User: The target is the ApaG domain from a Verrucomicrobiales bacterium.

Target sequence: MPSLEAPADKPHPFVYFVTIKNNSDKTVKICGRKWVITGSNREKTIVEGDGVVGQFPKISVGDNFSYNSYHVVDSDCVVEGSFFGETDTGIPIFTRIPRFELNVPKWA

Starting nanobody, numbered sequentially along the chain: EVQLVESGGGLVQAGESLRLSCAASGSLPGLLLMGWYRQPPGKQREGVAAITSNGDRIYAESVKGRFAISKANAKNTVYLQMNSLRPEDTAVYYCKVVTLRRSYWGQGTQVTVSS

The predicted pose of the binder on its target:
């Protein structure tokens, strides 16, 4: 069967904006991120990204880094996540972000 | 239009590995992700793994740590490395490509894991 017969899905990308502020006393390099997305049926998916949108920012004390990205979802879900990286001396760091919800608009 | 060519399925024993590939023909403007769903016998189709256009890797919790998704951008090709296979991984595996306009599905490839 050719793939041309697949039903069209209507994807729903949610764009989100993040600012990472360095309130520590050391320069930090962001090496990656991990998200856990829990759907309405309690299925979990794990999203891993190297760096942040293709970059490995080094954030000086008191500075920040901002970016946007997206998740493609087909139902309401809850997102939780962490950034990880290291200080300029190689000490691992982890920072969690508050959980947030993505609610898919419904069409009547 | 866009056609998806899947390969790499087959019969293996528990604990072995397989590598699936899916090559998309044609242009993919607005590409969001490429990945894999599977349909186990008698069950609904479920998501397995995907990779976004910016390289983020997405996994169902049940396969995280055993399966690895990757892509070759120049070839519009996505790969699924499936390690430590278990009988419950037995399913038809479908390639899926999602763009801003629509989704495309492959025809499916059978993966059978015997105990």
């Amino acid at each position: 069967m050719p793939s041309l017969e697949a039903p069209a899905d209507k994807p729903h990308p949610f764009v989100y904006f993040v600012t990472i502020k360095n309130n520590s006393d050391k320069t930090v390099k962001i090496c990656g991120r991990k998200w856990v997305i829990t759907g309405s049926n309690r299925e979990k998916t794990i999203v891993e990204g190297d760096g942040v949108v293709g970059q490995f920012p080094k954030i000086s004390v008191g500075d920040n880094f901002s970016y946007n990205s997206y998740h493609v979802v087909d139902s309401d879900c809850v997102v939780e996540g962490s950034f990880f990286g290291e200080t300029d001396t190689g000490i691992p760091i982890f920072t969690r972000i508050p959980r947030f919800e993505l609610n898919v608009p419904k069409w009547a | 239009e866009v056609q998806l060519v899947e390969s790499g399925g087959g019969l293996v024993q528990a604990g072995e590995s397989l590598r699936l590939s899916c090559a998309a023909s044609g242009s993919l403007p607005g590409l969001l992700l490429m990945g894999w769903y599977r349909q186990p016998p008698g069950k609904q189709r479920e998501g397995v793994a995907a990779i976004t256009s910016n390289g983020d890797r997405i996994y169902a919790e049940s396969v995280k740590g055993r399966f690895a998704i990757s892509k070759a951008n120049a070839k519009n090709t996505v790969y699924l490395q499936m390690n430590s296979l278990r009988p419950e991984d037995t399913a038809v595996y479908y390639c899926k490509v999602v763009t801003l306009r629509r989704s495309y599905w492959g025809q499916g490839t059978q993966v059978t894991v015997s105990s």

The structures here are predicted, and each verdict on binding is computed from their interfaces rather than measured.

What does I58→V/Y59→F do to the nanobody?

Model: It scores far below the start. In CDR2, I58 packs against target V47, and Y59 forms a backbone hydrogen bond with target I46. The mutations remove only a methyl and a hydroxyl, yet no reliable complex is predicted, and either could be responsible.

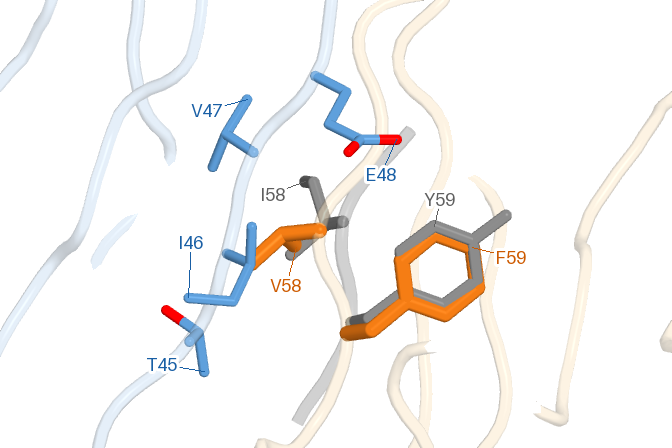
I58→V/Y59→F overlaid on the starting pose near target T45 to E48, with old side chains gray, new ones orange and target residues blue. Only one of the repeated predictions is pictured each time, with dashes for its possible hydrogen bonds; the text counts only contacts that most of the models share.

User: What about M34→I/I58→A?

Model: This also falls far behind in the prediction, with no dependable pose. M34 in CDR1 has no steady target contact, while alanine at 58 would offer target V47 little to rest against. Shortening I58 is a shared suspect, though never the sole mutation.

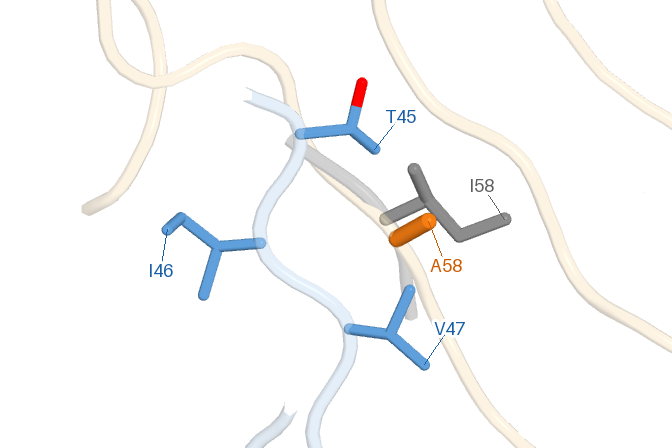
I58→A beside target T45, I46 and V47.

User: And R57→K/L100→Y?

Model: The pair is predicted to be very damaging. R57 in CDR2 pairs its backbone with target E48 and forms a salt bridge with target D50; L100 in CDR3 grazes target P11 and P13. Lysine keeps the charge and tyrosine adds bulk, but without a credible complex the cause stays unclear.

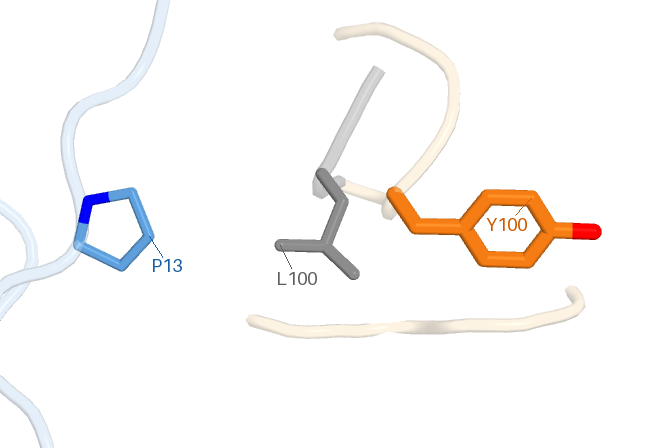
L100→Y near target P13, overlaid on the starting pose.

User: How does L33→E/R102→W fare?

Model: The modelled interaction gets stronger, making this the current lead. In CDR3, R102 only brushes target D9, whereas W102 lays its broad ring against target P7 and K10. E33 in CDR1 touches target V72 as leucine did. The binder also gains a K96 salt bridge to target D74 and V98 packing on target V72. Tryptophan plausibly helps, but the mutations share the credit.

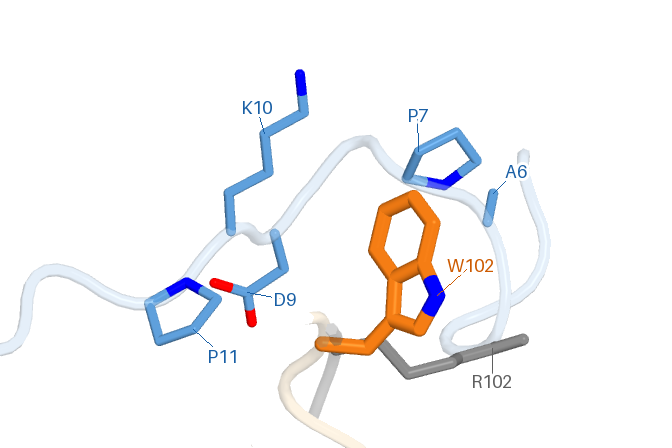
R102→W among target A6, P7, D9, K10 and P11.

User: What happens with T52→A/T99→R on that lead?

Model: It scores far lower, and no convincing pose emerges. T52 in CDR2 lies at the edge of target Y70, and T99 in CDR3 at the edge of target P11. Such faint contacts don't explain the drop.

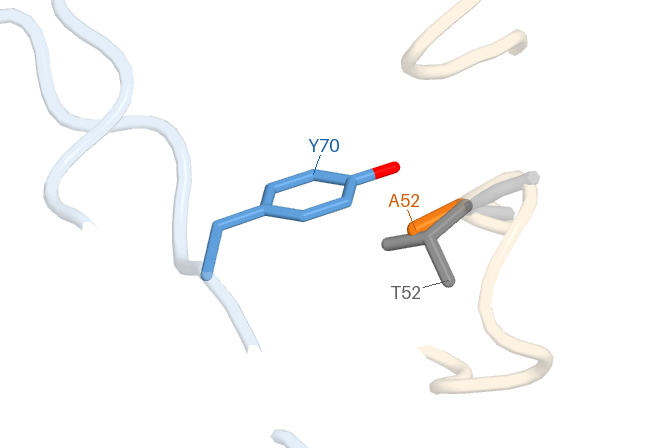
T52→A next to target Y70.

User: And R57→N/S103→D?

Model: The design comes out far behind in the prediction, without a settled pose. Asparagine removes the charge that pairs with target D50. S103 in CDR3 packs against target D9 and bonds to its backbone, so aspartate there might bring two negative charges together.

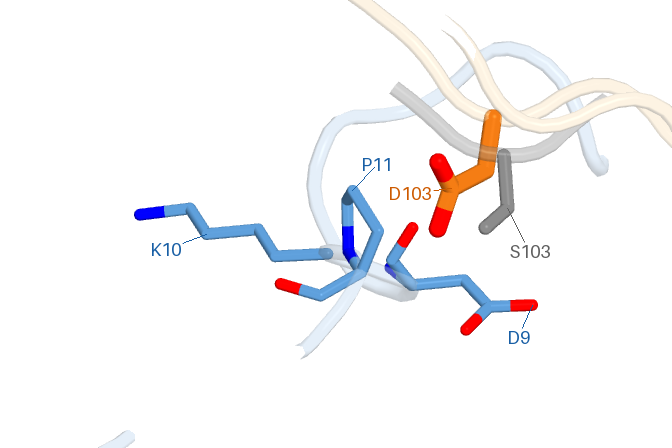
S103→D overlaid on the lead's pose near target D9, K10 and P11.

User: What does P29→E do alone?

Model: It is predicted to be tolerated, scoring about level, and is not kept. Neither residue at this CDR1 position contacts the target steadily. The binder's R57 loses its salt bridge to target D50, which suggests that bridge is dispensable.

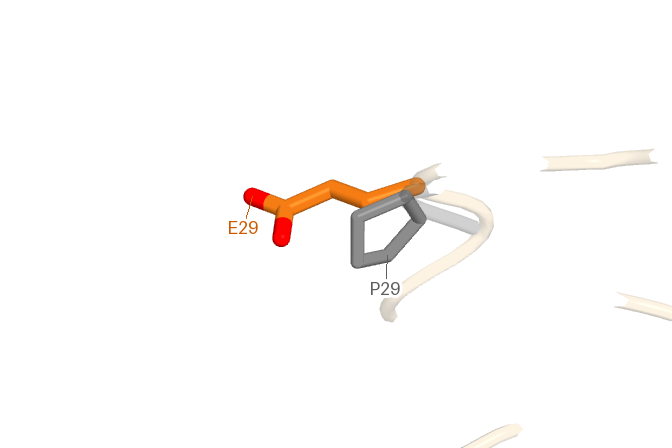
P29→E, with no target residue close enough to draw.

User: How about L32→F/E33→L?

Model: The modelled interaction gets much weaker, with no trustworthy pose. L32 in CDR1 nestles among target P13, Y70 and V72, and hydrogen-bonds to that tyrosine through backbone. Since L33 merely restores the starting residue, the likelier problem is a phenylalanine too bulky for this hydrophobic patch.

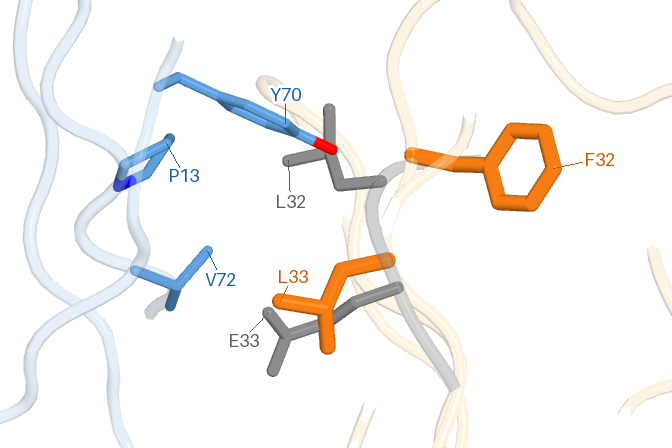
L32→F/E33→L facing target P13, Y70 and V72.

User: And R101→D/W102→G?

Model: It scores far below the current lead, and the pose becomes unreliable. Glycine removes the ring lying on target P7 and K10 and may loosen CDR3. R101 only skims target P11, but its charge reversal could matter too.

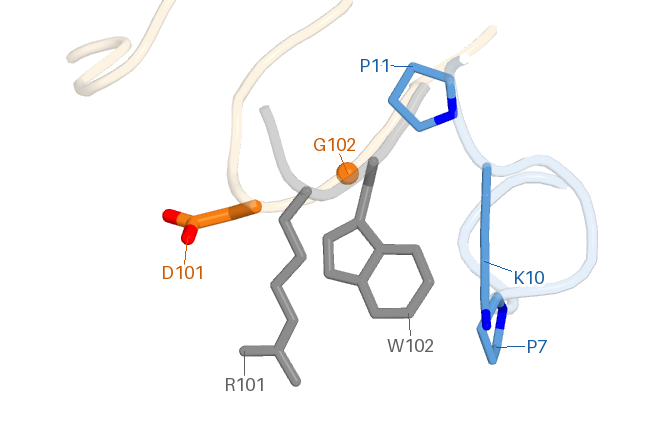
R101→D/W102→G overlaid on the lead's pose near target P7, K10 and P11.

User: What about T52→A by itself?

Model: It comes out ahead in the prediction and becomes the current lead. Alanine still just grazes target Y70, but the binder's N54 now packs on that residue and hydrogen-bonds to its backbone, while V98 loses contact with target V72. A smaller side chain may let CDR2 settle closer. This also implicates T99→R in the earlier paired loss.

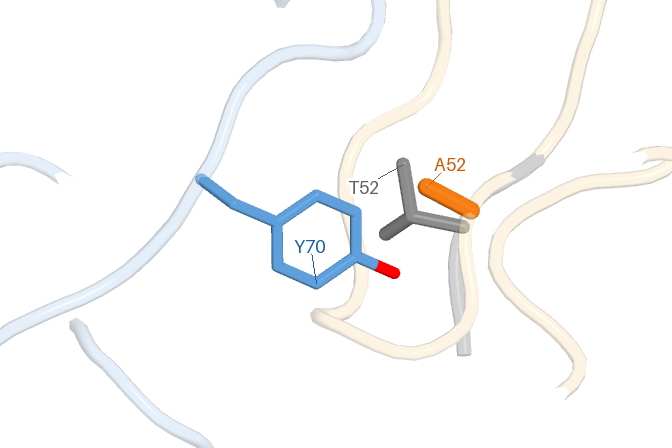
T52→A beside target Y70.

User: What if P29→E/Y59→W is added?

Model: The pair is predicted to be advantageous, and both mutations carry forward. W59 retains the backbone bond to target I46 and adds packing on target E48. Elsewhere, the binder's V98 regains target V72 as E33 loses it, S103 packs on target D9, and framework W105 hydrogen-bonds to that aspartate. E29 still has no steady contact and was neutral on an earlier lead, so the larger ring is the likelier contributor.

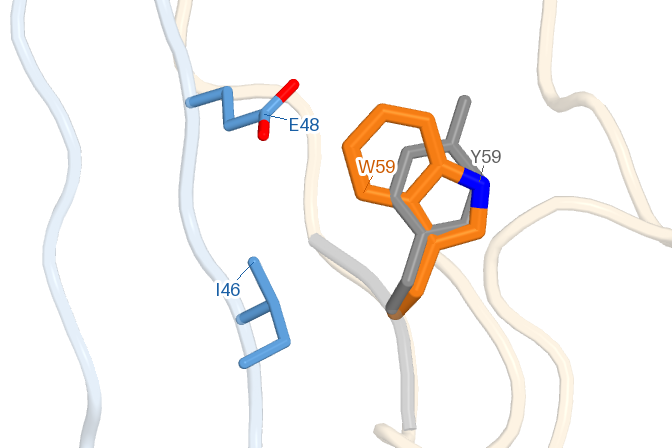
Y59→W alongside target I46 and E48.

User: How does N54→Q/R57→W compare?

Model: It scores below the current lead. N54 in CDR2 hydrogen-bonds with target R33, S69 and Y70. The longer glutamine keeps the bond to target S69 and packing on target Y70, but loses the other bonds. W57 preserves the backbone pairing with target E48, so position 54 seems the more probable cause.

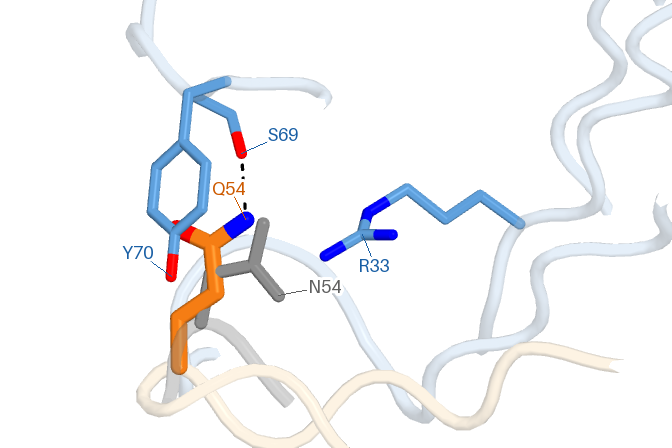
N54→Q near target R33, S69 and Y70.

User: And R57→H/W59→R?

Model: The predicted interaction is about unchanged, so the lead stays. Both backbone bonds, to target E48 and I46, survive. R59 packs on target I46 and forms a salt bridge with target E48, while the binder's framework K64 loses those same contacts. Arginine seems to replace an existing partner rather than add one.

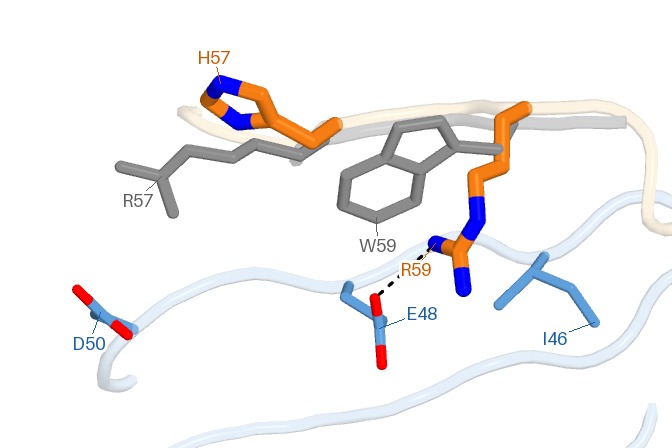
R57→H/W59→R near target I46, E48 and D50.

User: What does A52→H/V98→L do?

Model: It is predicted to be heavily damaging. H52 packs against and hydrogen-bonds to target Y70, and L98 in CDR3 touches target P11 and V72 as valine did. However, the binder's L32 loses target P13 and V72, and S53 trades its backbone bond to target Y70 for a side-chain one. The added bulk may push CDR1 off its patch, outweighing the new contacts.

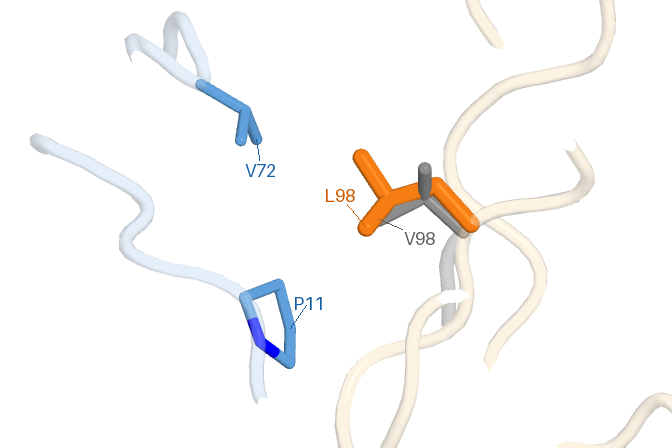
V98→L near target P11 and V72.

User: How about N54→L alone?

Model: The modelled interaction gets weaker. Leucine is similar in size to asparagine but has no polar side-chain group. The bonds to target R33, S69 and Y70 vanish, leaving only a faint touch on target V53.

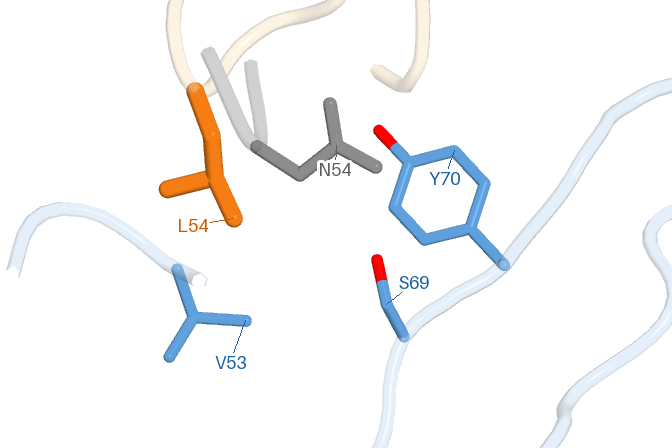
N54→L near target V53, S69 and Y70.

User: And S53→T/R57→L?

Model: This scores level with the current lead and is not adopted. In CDR2, T53 keeps the backbone bond to target Y70, and L57 the one to target E48. Such bonds need no particular side chain, which probably explains the tolerance.

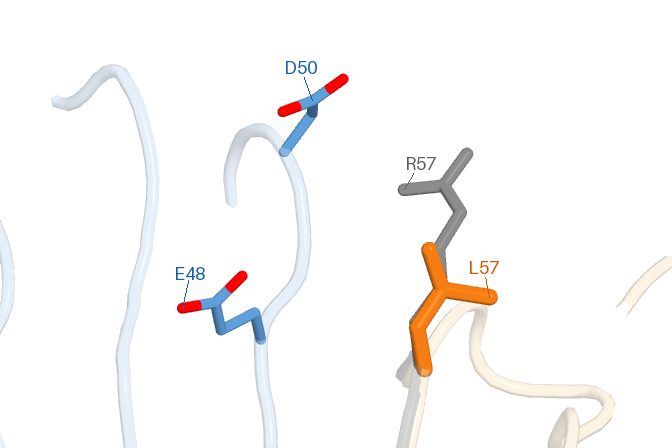
R57→L beside target E48 and D50.

User: What happens with G55→S?

Model: It comes out behind in the prediction. G55 in CDR2 lightly touches target R33, E48 and G49, while serine makes no steady contact. The binder's neighbouring N54 also loses its bonds to target R33 and Y70. Glycine may permit a backbone turn that positions the asparagine.

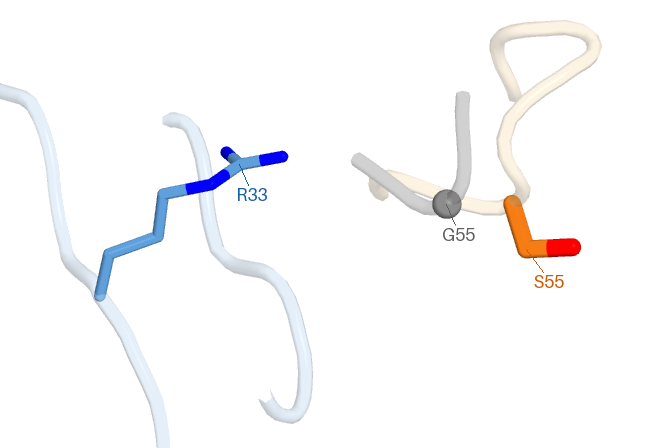
G55→S near target R33.

User: And N54→I?

Model: It scores below the current lead. Isoleucine packs against target V53 and Y70 but makes none of asparagine's hydrogen bonds, and the binder's S53 loses its backbone bond to target Y70. Hydrophobic contact appears a poor substitute here.

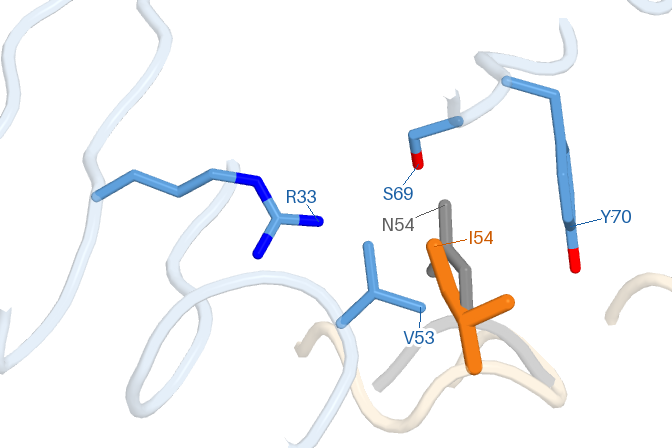
N54→I among target R33, V53, S69 and Y70.

User: Which design is best overall, and what does this target want?

Model: The best carries P29→E/L33→E/T52→A/Y59→W/R102→W. It scores far above the start, with a moderately confident predicted interface.

Its sequence: EVQLVESGGGLVQAGESLRLSCAASGSLEGLLEMGWYRQPPGKQREGVAAIASNGDRIWAESVKGRFAISKANAKNTVYLQMNSLRPEDTAVYYCKVVTLRWSYWGQGTQVTVSS

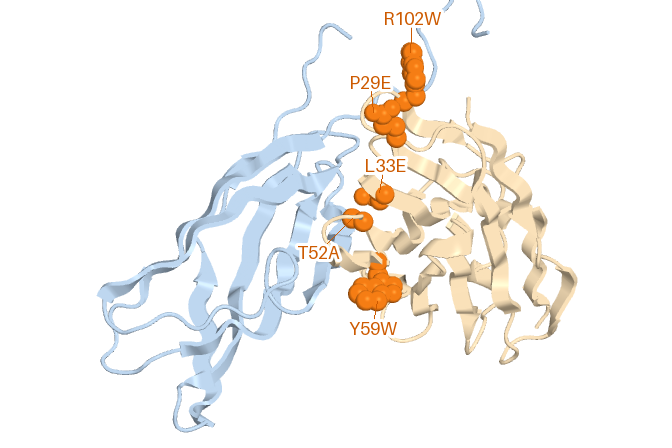
The whole final complex, with the target pale blue, the binder pale orange and mutated side chains as orange spheres.

The predictions favor a binder that pairs its backbone at 57, 59 and 61 with the target strand at E48, I46 and K44. Position 57 accepts several side chains, and 59 suits tryptophan or arginine. I58 is best kept against target V47. Around target Y70, they favor a small residue at 52, asparagine at 54 for its hydrogen bonds, and glycine at 55.

The binder's L32 and V98 supply moderately sized hydrophobic groups for target P11, P13, Y70 and V72. W102 offers a broad ring to target K10, and S103 sits against target D9. Salt bridges join the binder's D56, K64 and K96 to target R33, E48 and D74, respectively.

The clearest things to avoid are replacing N54 or G55 and placing arginine at 99. On the less certain evidence of paired mutations, the predictions also disfavor extra bulk at 32, 52 or 98, shrinking 58 or 102, and an acid at 103.